# Reading an antibody interface on an HxlR family regulator

## The starting design

The starting design is an antibody Fv, made of a VH and a VL domain, and its target is an HxlR family transcriptional regulator from Pseudomonadota. All structures and binding outcomes here come from computation, and none has been measured.

Target: MEPGSIDTDWREDCAPRRTMEIFATKWTSMILHTLHAQHGGAARNGVLLRSLPGISKKMLVQTLREMEDSGLIDRHVESTVPPAVEYSLTPLGRRFVDLVETVYAWGRANADALDQLQARATSRRNR

Starting design: VH: EVQLVESGGGLVQPGGSLRLSCAASGFTIKEDFTHWVRQAPGKGLEWLGEIMPDFGYIDYADSVKGRFTISADTSKNTAYLQMNSLRAEDTAVYYCARDGEDTDDGEIAYWGQGTLVTVSS VL: DIQMTQSPSSLSASVGDRVTITCRASQDISEYLAWYQQKPGKAPKLLIYSSDKLASGVPSRFSGSGSGTDFTLTISSLQPEDFATYYCQQDFSDYLTFGQGTKVEIK

Here is the predicted structure of the unmutated complex.
Amino acid sequence: MEPGSIDTDWREDCAPRRTMEIFATKWTSMILHTLHAQHGGAARNGVLLRSLPGISKKMLVQTLREMEDSGLIDRHVESTVPPAVEYSLTPLGRRFVDLVETVYAWGRANADALDQLQARATSRRNR
Amino acid sequence: EVQLVESGGGLVQPGGSLRLSCAASGFTIKEDFTHWVRQAPGKGLEWLGEIMPDFGYIDYADSVKGRFTISADTSKNTAYLQMNSLRAEDTAVYYCARDGEDTDDGEIAYWGQGTLVTVSS
Amino acid sequence: DIQMTQSPSSLSASVGDRVTITCRASQDISEYLAWYQQKPGKAPKLLIYSSDKLASGVPSRFSGSGSGTDFTLTISSLQPEDFATYYCQQDFSDYLTFGQGTKVEIK
């Protein structure tokens, strides 16, 4: 890398940064992955909750609302008693699943490096 | 500002039915978890179930599953507890309640005043 | 279901005393525990959430601690208005469960 070839196109609000925002919380990418890998692109509300151990109901609802607002998923409400709610990946959501799967594949291929990061973090959290 | 008001309690015979209402103000029940909790005379608190309309989520305690039904009318900002096949042990004060804004799931910051249901011959 | 066991079931104390109430969960619930105060004829009032966080408007003499299975509510200097029944409640699982209550009475 030459000092004179510094990329000056970086901006806080640019396509690369907005792409990385799907990883700002762990739940967005995990929901995308779960919908794709476990449920064929769509799942009922209760199925999603059971598929994501450790997520709170409030966090799941908030994340799904944000994902719907961003156009990653669609929300479908059936007129039953009680109403049934299903979430499904949009075409945009499926494109982001491809990204998430790429990151997950990298993670699996580099598990040893990731283990070292955790080991260092655990050592440094001494009281 | 946030208020929940229960209504519909009263005297009912065993085997009967009763519908309780929970009128909410100061927030939209569509967007939040509403709980039903009861307390038998001289006893502790018992969670009965919850509803989150936007999520389409309803859950029940095992003790009342199949007999009680939770629903909501979001246009009236009101939740309901339909109680069927009532028994003497269902005699209690019934509360509707809501999670706190900054709390985790099920940490209930807002309570109604309660409505008494008495199941007796 | 996660069972919540409080101890003691009742206690007598004087104004100014330090009071400690314990709650044990039947399994690890991390920090997903709340404490409530209830006076006769009134709805419960949230005191502590997330094990150790003070709810809005609650006096600082109330404090909570613990994680995992063992939790404690402490009132550092009991006041006349603190004579009530106290309940712990887990919110770790989809089903909420309450402890059986601890009645704090004036001696």

Residues are numbered sequentially along each chain, without an antibody numbering scheme. Binder residues carry the label VH or VL, and unlabelled residues belong to the target.

The Fv sits over a target helix bearing K57, K58 and V61, and VH F33 rests against all three. K57 forms a salt bridge with VH E50, packs against VH Y57 and hydrogen-bonds to the backbone of VL D94. CDR-H3 gathers around K58: VH D99 pairs with its charge, VH G100 and VH T103 hydrogen-bond to it, and VH D105 bonds to the backbone of both lysines.

CDR-H2 reaches toward the target's strands. VH D54 makes salt bridges with R65 and R75, while VH F55 lies among N45, L60, V61, L64 and Y87. The backbones of VH F55 and VH G56 both bond to N45.

Each candidate applies its swaps to the working design, the best one so far, and is judged against it.

## VH G106→D

Binding with VH G106→D is predicted to improve. The glycine in CDR-H3 has no steady target contact, whereas the aspartate packs against S56 and K57 and hydrogen-bonds to the backbone of K57 and K58. A short carboxylate suits the exposed backbone NH groups at the start of a helix, which may explain the gain.

The loop's other contacts shift too. VH D105 is left with a backbone bond to K58, VH D102 gains one, and VH T103 trades its bonds to K58 for one to S56. This candidate becomes the working design.

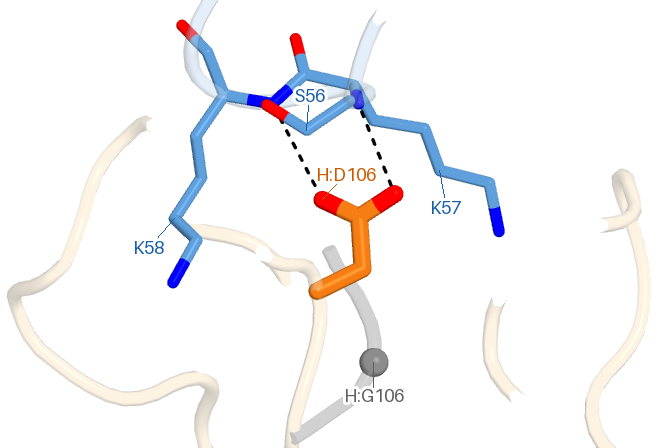
VH G106→D beside target S56, K57 and K58, with the old binder laid onto the new pose; close-ups show the old side chain in gray, the new one in orange and target residues in blue. Dashes in these pictures mark polar contacts in a single prediction; the text counts only contacts that most of the models share.

## VH D54→K / VH D105→S

In the presence of VH D54→K / VH D105→S, predicted binding appears greatly diminished. The variant cannot be placed reliably on the target, so we reason from the old contacts. VH D54 pairs with R65 and R75, and a lysine would bring positive charge up against both arginines. VH D105 bonds to K58 through its backbone, which serine could also do. Charge reversal is the likelier culprit, though the pair does not isolate it. Neither swap is kept.

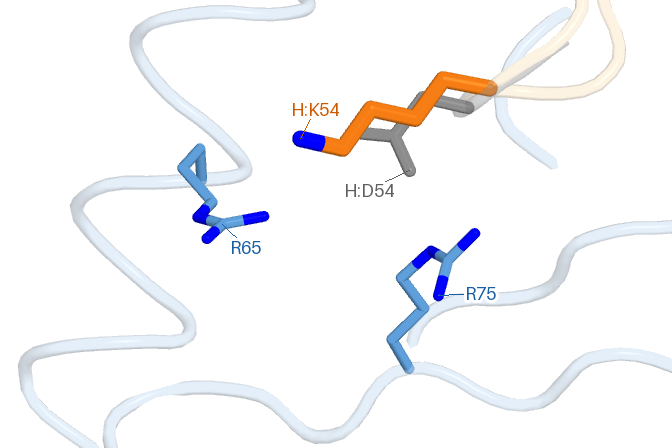
VH D54→K with target R65 and R75.

## VH G56→N / VH D102→Q

With VH G56→N / VH D102→Q, the binder is expected to grip the target far worse, and no dependable pose emerges. Both original residues bond through their backbones, VH G56 to N45 and VH D102 to K58. Asparagine may crowd the CDR-H2 turn, while glutamine removes a negative charge near a lysine. Either could be responsible, and both are dropped.

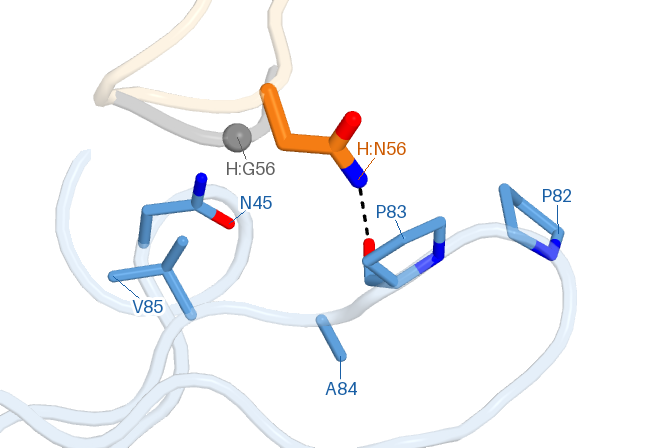
VH G56→N with target N45, P82, P83, A84 and V85.

## VH F55→K / VH D105→N

The swaps VH F55→K / VH D105→N seem to hurt predicted binding badly, leaving the pose uncertain. Lysine gives up the aromatic ring that packs against V61, Y87 and their neighbors, and it adds positive charge near the target's arginines. Asparagine could keep the backbone bond from VH 105 to K58, but it removes an acid. Together they make the binder more positive against a basic surface, a plausible cause of the loss. The working design stands.

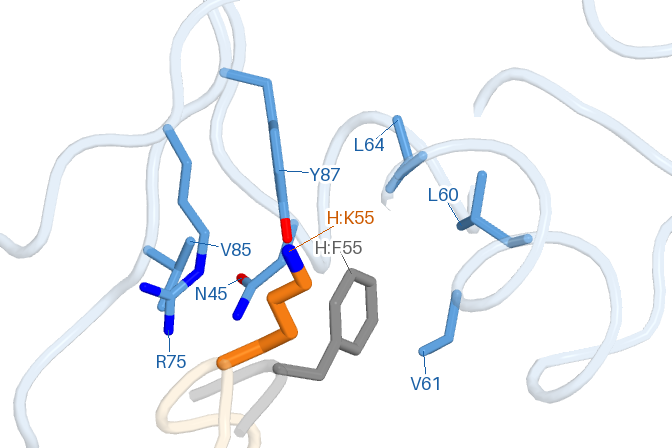
VH F55→K, laid onto the earlier design's pose, among target N45, L60, V61, L64, R75, V85 and Y87.

## VH D106→N / VL Y32→N

The variant VH D106→N / VL Y32→N has about the same predicted affinity as the working design. Asparagine at VH 106 only grazes K57 and K58, where aspartate bonds to their backbone. In CDR-L1, VL Y32 loses its hydrogen bond to the backbone of G54, and the salt bridge from VH E107 to K58 also goes.

The contacts do not explain why these losses cost so little, and one swap may be offsetting the other. The pair is not adopted.

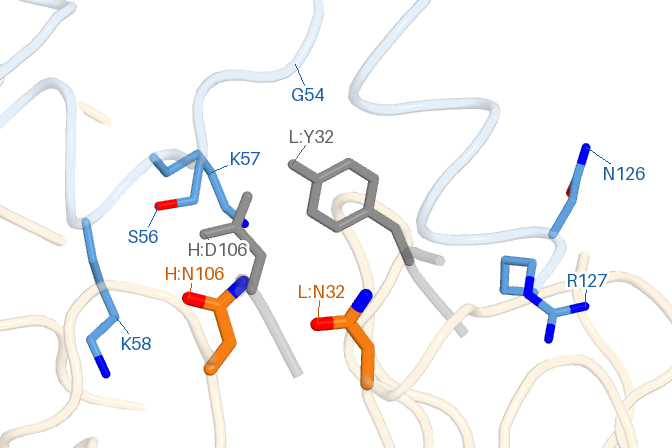
VH D106→N / VL Y32→N with target G54, S56, K57 and K58.

## VH G100→E

Binding with VH G100→E is predicted to worsen sharply, and the complex has no trustworthy pose. An acid near K58 sounds attractive, but VH G100 bonds to that lysine through its backbone. Glycine takes little room and allows backbone angles that other residues resist, so glutamate may crowd or reshape the loop. The glycine stays.

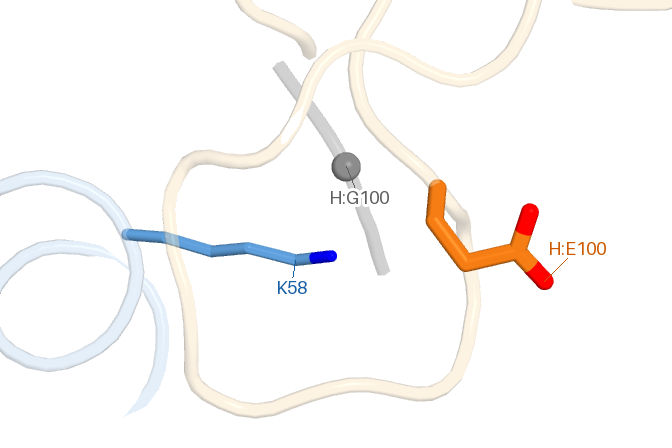
VH G100→E beside target K58.

## VH G100→S

In the presence of VH G100→S, predicted binding appears diminished, though less than with glutamate. Again the pose is unresolved. Since even a small, neutral side chain is costly, charge alone cannot account for both results. The backbone bond to K58 probably depends on glycine's size or flexibility, and the swap is discarded.

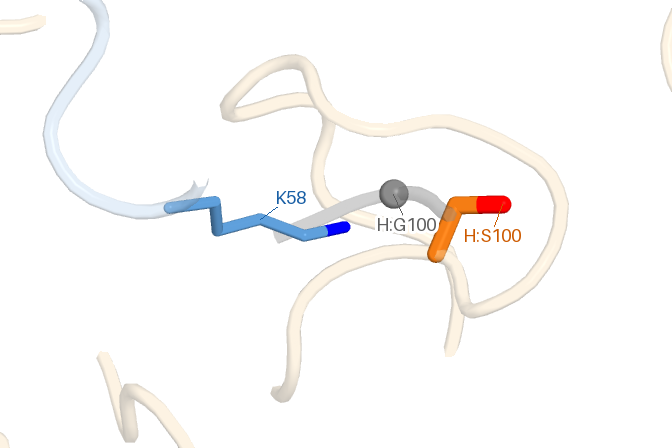
VH G100→S beside target K58.

## VH F55→L / VH D99→W

With VH F55→L / VH D99→W, the binder is expected to grip far worse, and the model settles on no clear placement. Leucine remains hydrophobic but offers less surface than phenylalanine to the patch around V61 and Y87. Tryptophan replaces a small acid lying against K58 with a bulky neutral ring. Both parts of the interface are altered, so the blame cannot be divided. Neither swap goes forward.

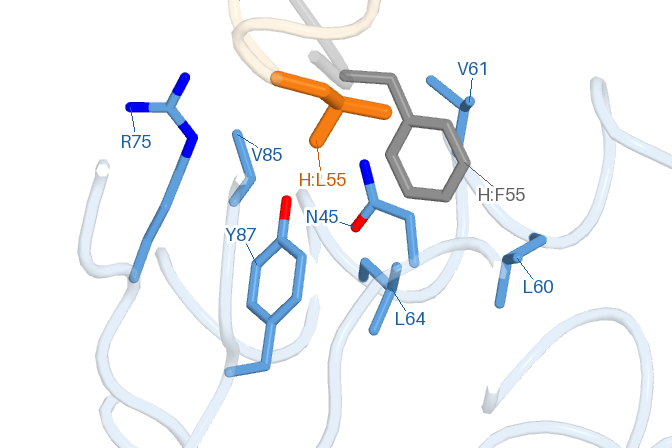
VH F55→L among target N45, L60, V61, L64, R75, V85 and Y87.

## VH E101→D / VL D94→E

The swaps VH E101→D / VL D94→E seem to matter little for predicted binding. Each keeps its negative charge and changes length by one carbon. VH 101 brushes K58 before and after, and VL 94, in CDR-L3, keeps its backbone bond to K57, although the salt bridge from VH E107 to K58 is lost. Side-chain length looks forgiving in this pairing, and the working design is unchanged.

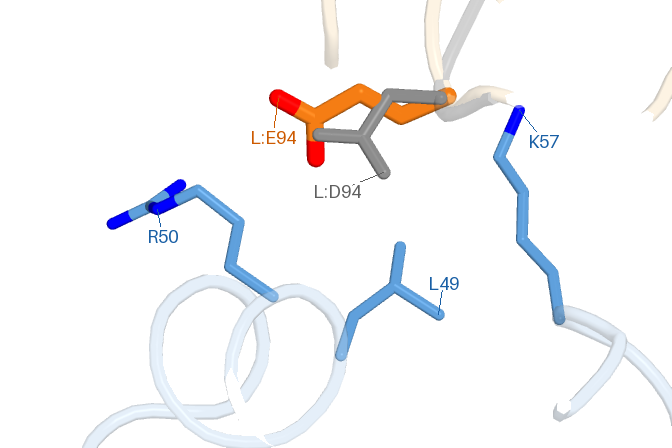
VL D94→E with target L49, R50 and K57.

## VH E101→T

The variant VH E101→T shows a loss of predicted affinity and has no reliable pose. The glutamate makes only marginal contact with K58, so direct contacts do not explain the result. Aspartate was tolerated here, which suggests that the charge helps at a distance, or that branched threonine disturbs the loop. The glutamate is retained.

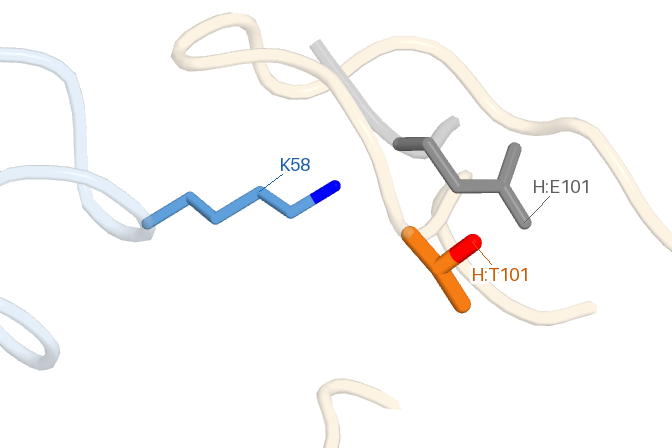
VH E101→T near target K58.

## VH F55→E / VL L96→S

Binding with VH F55→E / VL L96→S is predicted to improve. Glutamate gives up the ring's contacts with L60 and L64 but still packs against V61 and Y87. It adds hydrogen bonds from its side chain to N45 and Y87, plus a salt bridge with R65. A site that looks hydrophobic thus has a polar rim that an acid can use.

VL 96 has no steady target contact in either form. Elsewhere, VL D94 gains a salt bridge with R50 and VL Y32 packs against G54, while VH M52 leaves V61 and VH G56 loses its bond to N45. The glutamate offers the more direct explanation, but VL S96 could help indirectly. Both enter the working design.

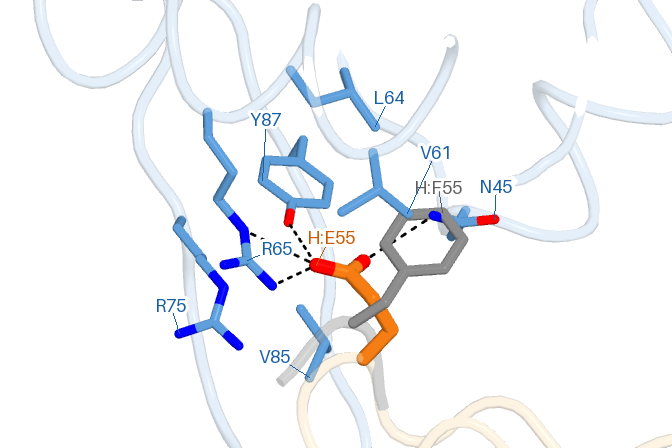
VH F55→E among target N45, V61, L64, R65, R75, V85 and Y87.

## VH T103→Y / VH D106→Q

In the presence of VH T103→Y / VH D106→Q, predicted binding appears diminished. VH T103 makes backbone hydrogen bonds to S56 and M59, whereas tyrosine packs against K58 and Q62. Glutamine at VH 106 merely packs against K58, without the aspartate's bonds to the target backbone.

VH Y57 shifts from G46 toward N45 and V61, and VH F33 loses touch with V61. Larger side chains seem to exchange a close hydrogen-bonded fit for less useful packing, though their separate effects are unknown. The pair is set aside.

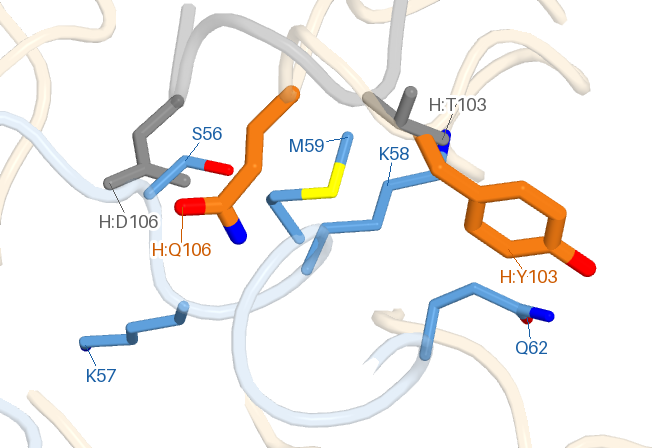
VH T103→Y / VH D106→Q with target S56, K57, K58, M59 and Q62.

## VH D105→S / VL Y32→N

With VH D105→S / VL Y32→N, the binder is expected to grip the target better. Serine keeps the backbone bond to K58. Asparagine gives up the tyrosine's contacts with G54, and the salt bridge from VH E107 to K58 disappears.

These contacts do not account for the gain. One possibility is that serine eases repulsion in a loop crowded with acids, but neither swap is tested alone. Its presence here strengthens the suspicion that VH D54→K drove the earlier loss. Both swaps join the working design.

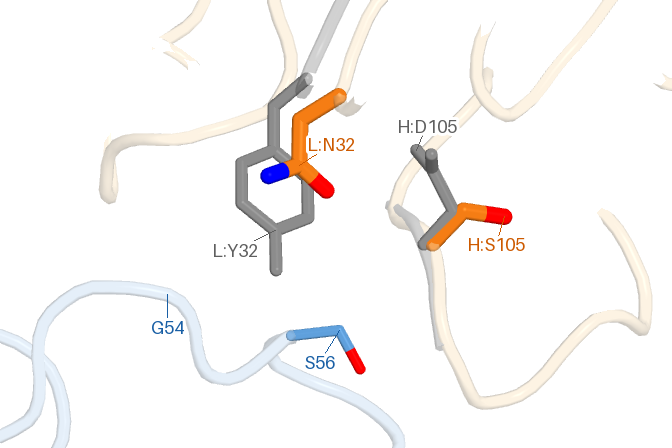
VH D105→S / VL Y32→N with target G54 and S56.

## VH E55→L / VH D106→G

The swaps VH E55→L / VH D106→G seem to hurt predicted binding severely, and no credible pose is found. Leucine cannot make the glutamate's polar bonds to N45, R65 and Y87. Glycine removes the side chain that packs against S56 and K57 and bonds to the K57 backbone. Either loss could matter, and the working design keeps both acids.

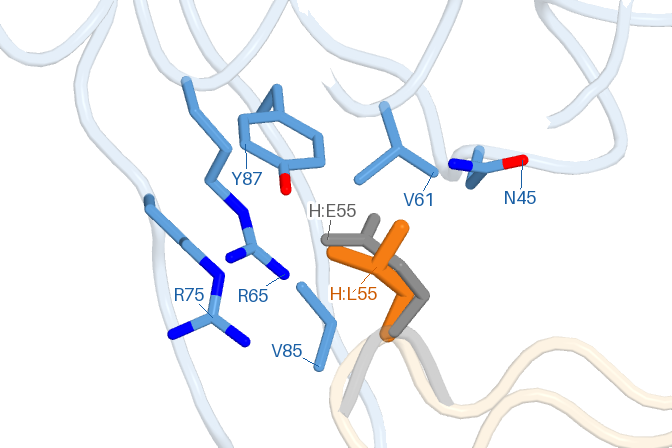
VH E55→L, laid onto the earlier design's pose, with target N45, V61, R65, R75, V85 and Y87.

## VH E55→L

The variant VH E55→L shows a large loss of predicted affinity. Leucine retains only the packing against V61, without the hydrogen bonds, the salt bridge or the contact with Y87. This swap alone is therefore enough for a steep drop. Phenylalanine presumably manages here through broad packing and glutamate through polar bonds, while leucine supplies neither. The glutamate stays.

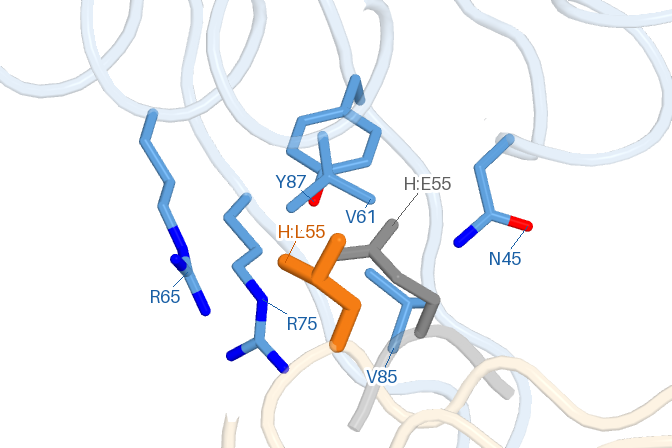
VH E55→L with target N45, V61, R65, R75, V85 and Y87.

## VH P53→L

Binding with VH P53→L is predicted to hold. The CDR-H2 proline has no steady target contact, while leucine reaches P83 in a target loop. VH E55 gains packing against N45, but VH D54 loses its salt bridge with R75. The gains and the loss may cancel, and the swap is not kept.

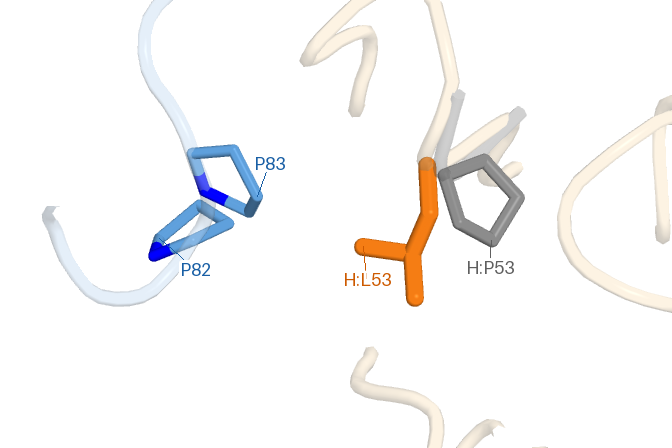
VH P53→L near target P82 and P83.

## The final design

The best design overall carries VH F55→E / VH D105→S / VH G106→D / VL Y32→N / VL L96→S. It is predicted to bind far better than the start, with moderate confidence in the modelled interface.

Final design: VH: EVQLVESGGGLVQPGGSLRLSCAASGFTIKEDFTHWVRQAPGKGLEWLGEIMPDEGYIDYADSVKGRFTISADTSKNTAYLQMNSLRAEDTAVYYCARDGEDTDSDEIAYWGQGTLVTVSS VL: DIQMTQSPSSLSASVGDRVTITCRASQDISENLAWYQQKPGKAPKLLIYSSDKLASGVPSRFSGSGSGTDFTLTISSLQPEDFATYYCQQDFSDYSTFGQGTKVEIK

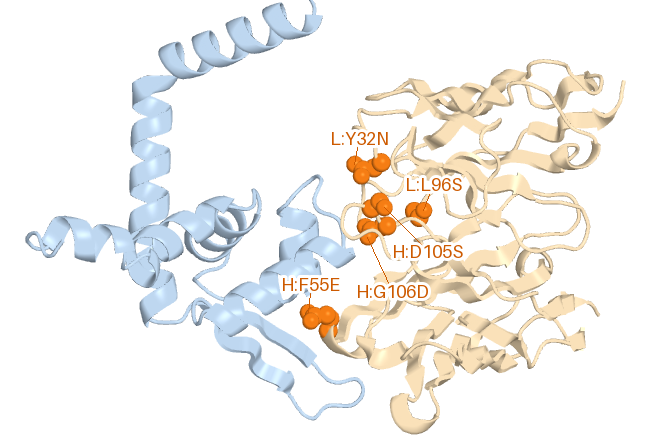
The whole final complex, with the target in pale blue, the binder in pale orange and side chains that differ from the start as orange spheres.

## What this target wants from a binder

The predictions favor well-placed acids against this basic surface. In CDR-H2, VH D54 pairs with R65 and R75, and VH E55 links N45, R65 and Y87. VH E50 meets K57 and VL D94 meets R50. Aromatic packing comes from VH F33 on K57, K58 and V61, and from VH Y57 on G46, L49 and K57, though neither aromatic is varied here.

Around S56 to M59, the predictions favor a CDR-H3 of compact side chains that bonds largely through its backbone. That means glycine at VH 100, an acid at VH 101, threonine at VH 103 and aspartate rather than glycine at VH 106. Not every acid is needed, since serine serves at VH 105.

The clearest things to avoid are leucine at VH 55, added side chains at VH 100 and threonine at VH 101. On the weaker evidence of paired swaps, the predictions also disfavor lysine at VH 54 or VH 55 and bulky residues crowding K58.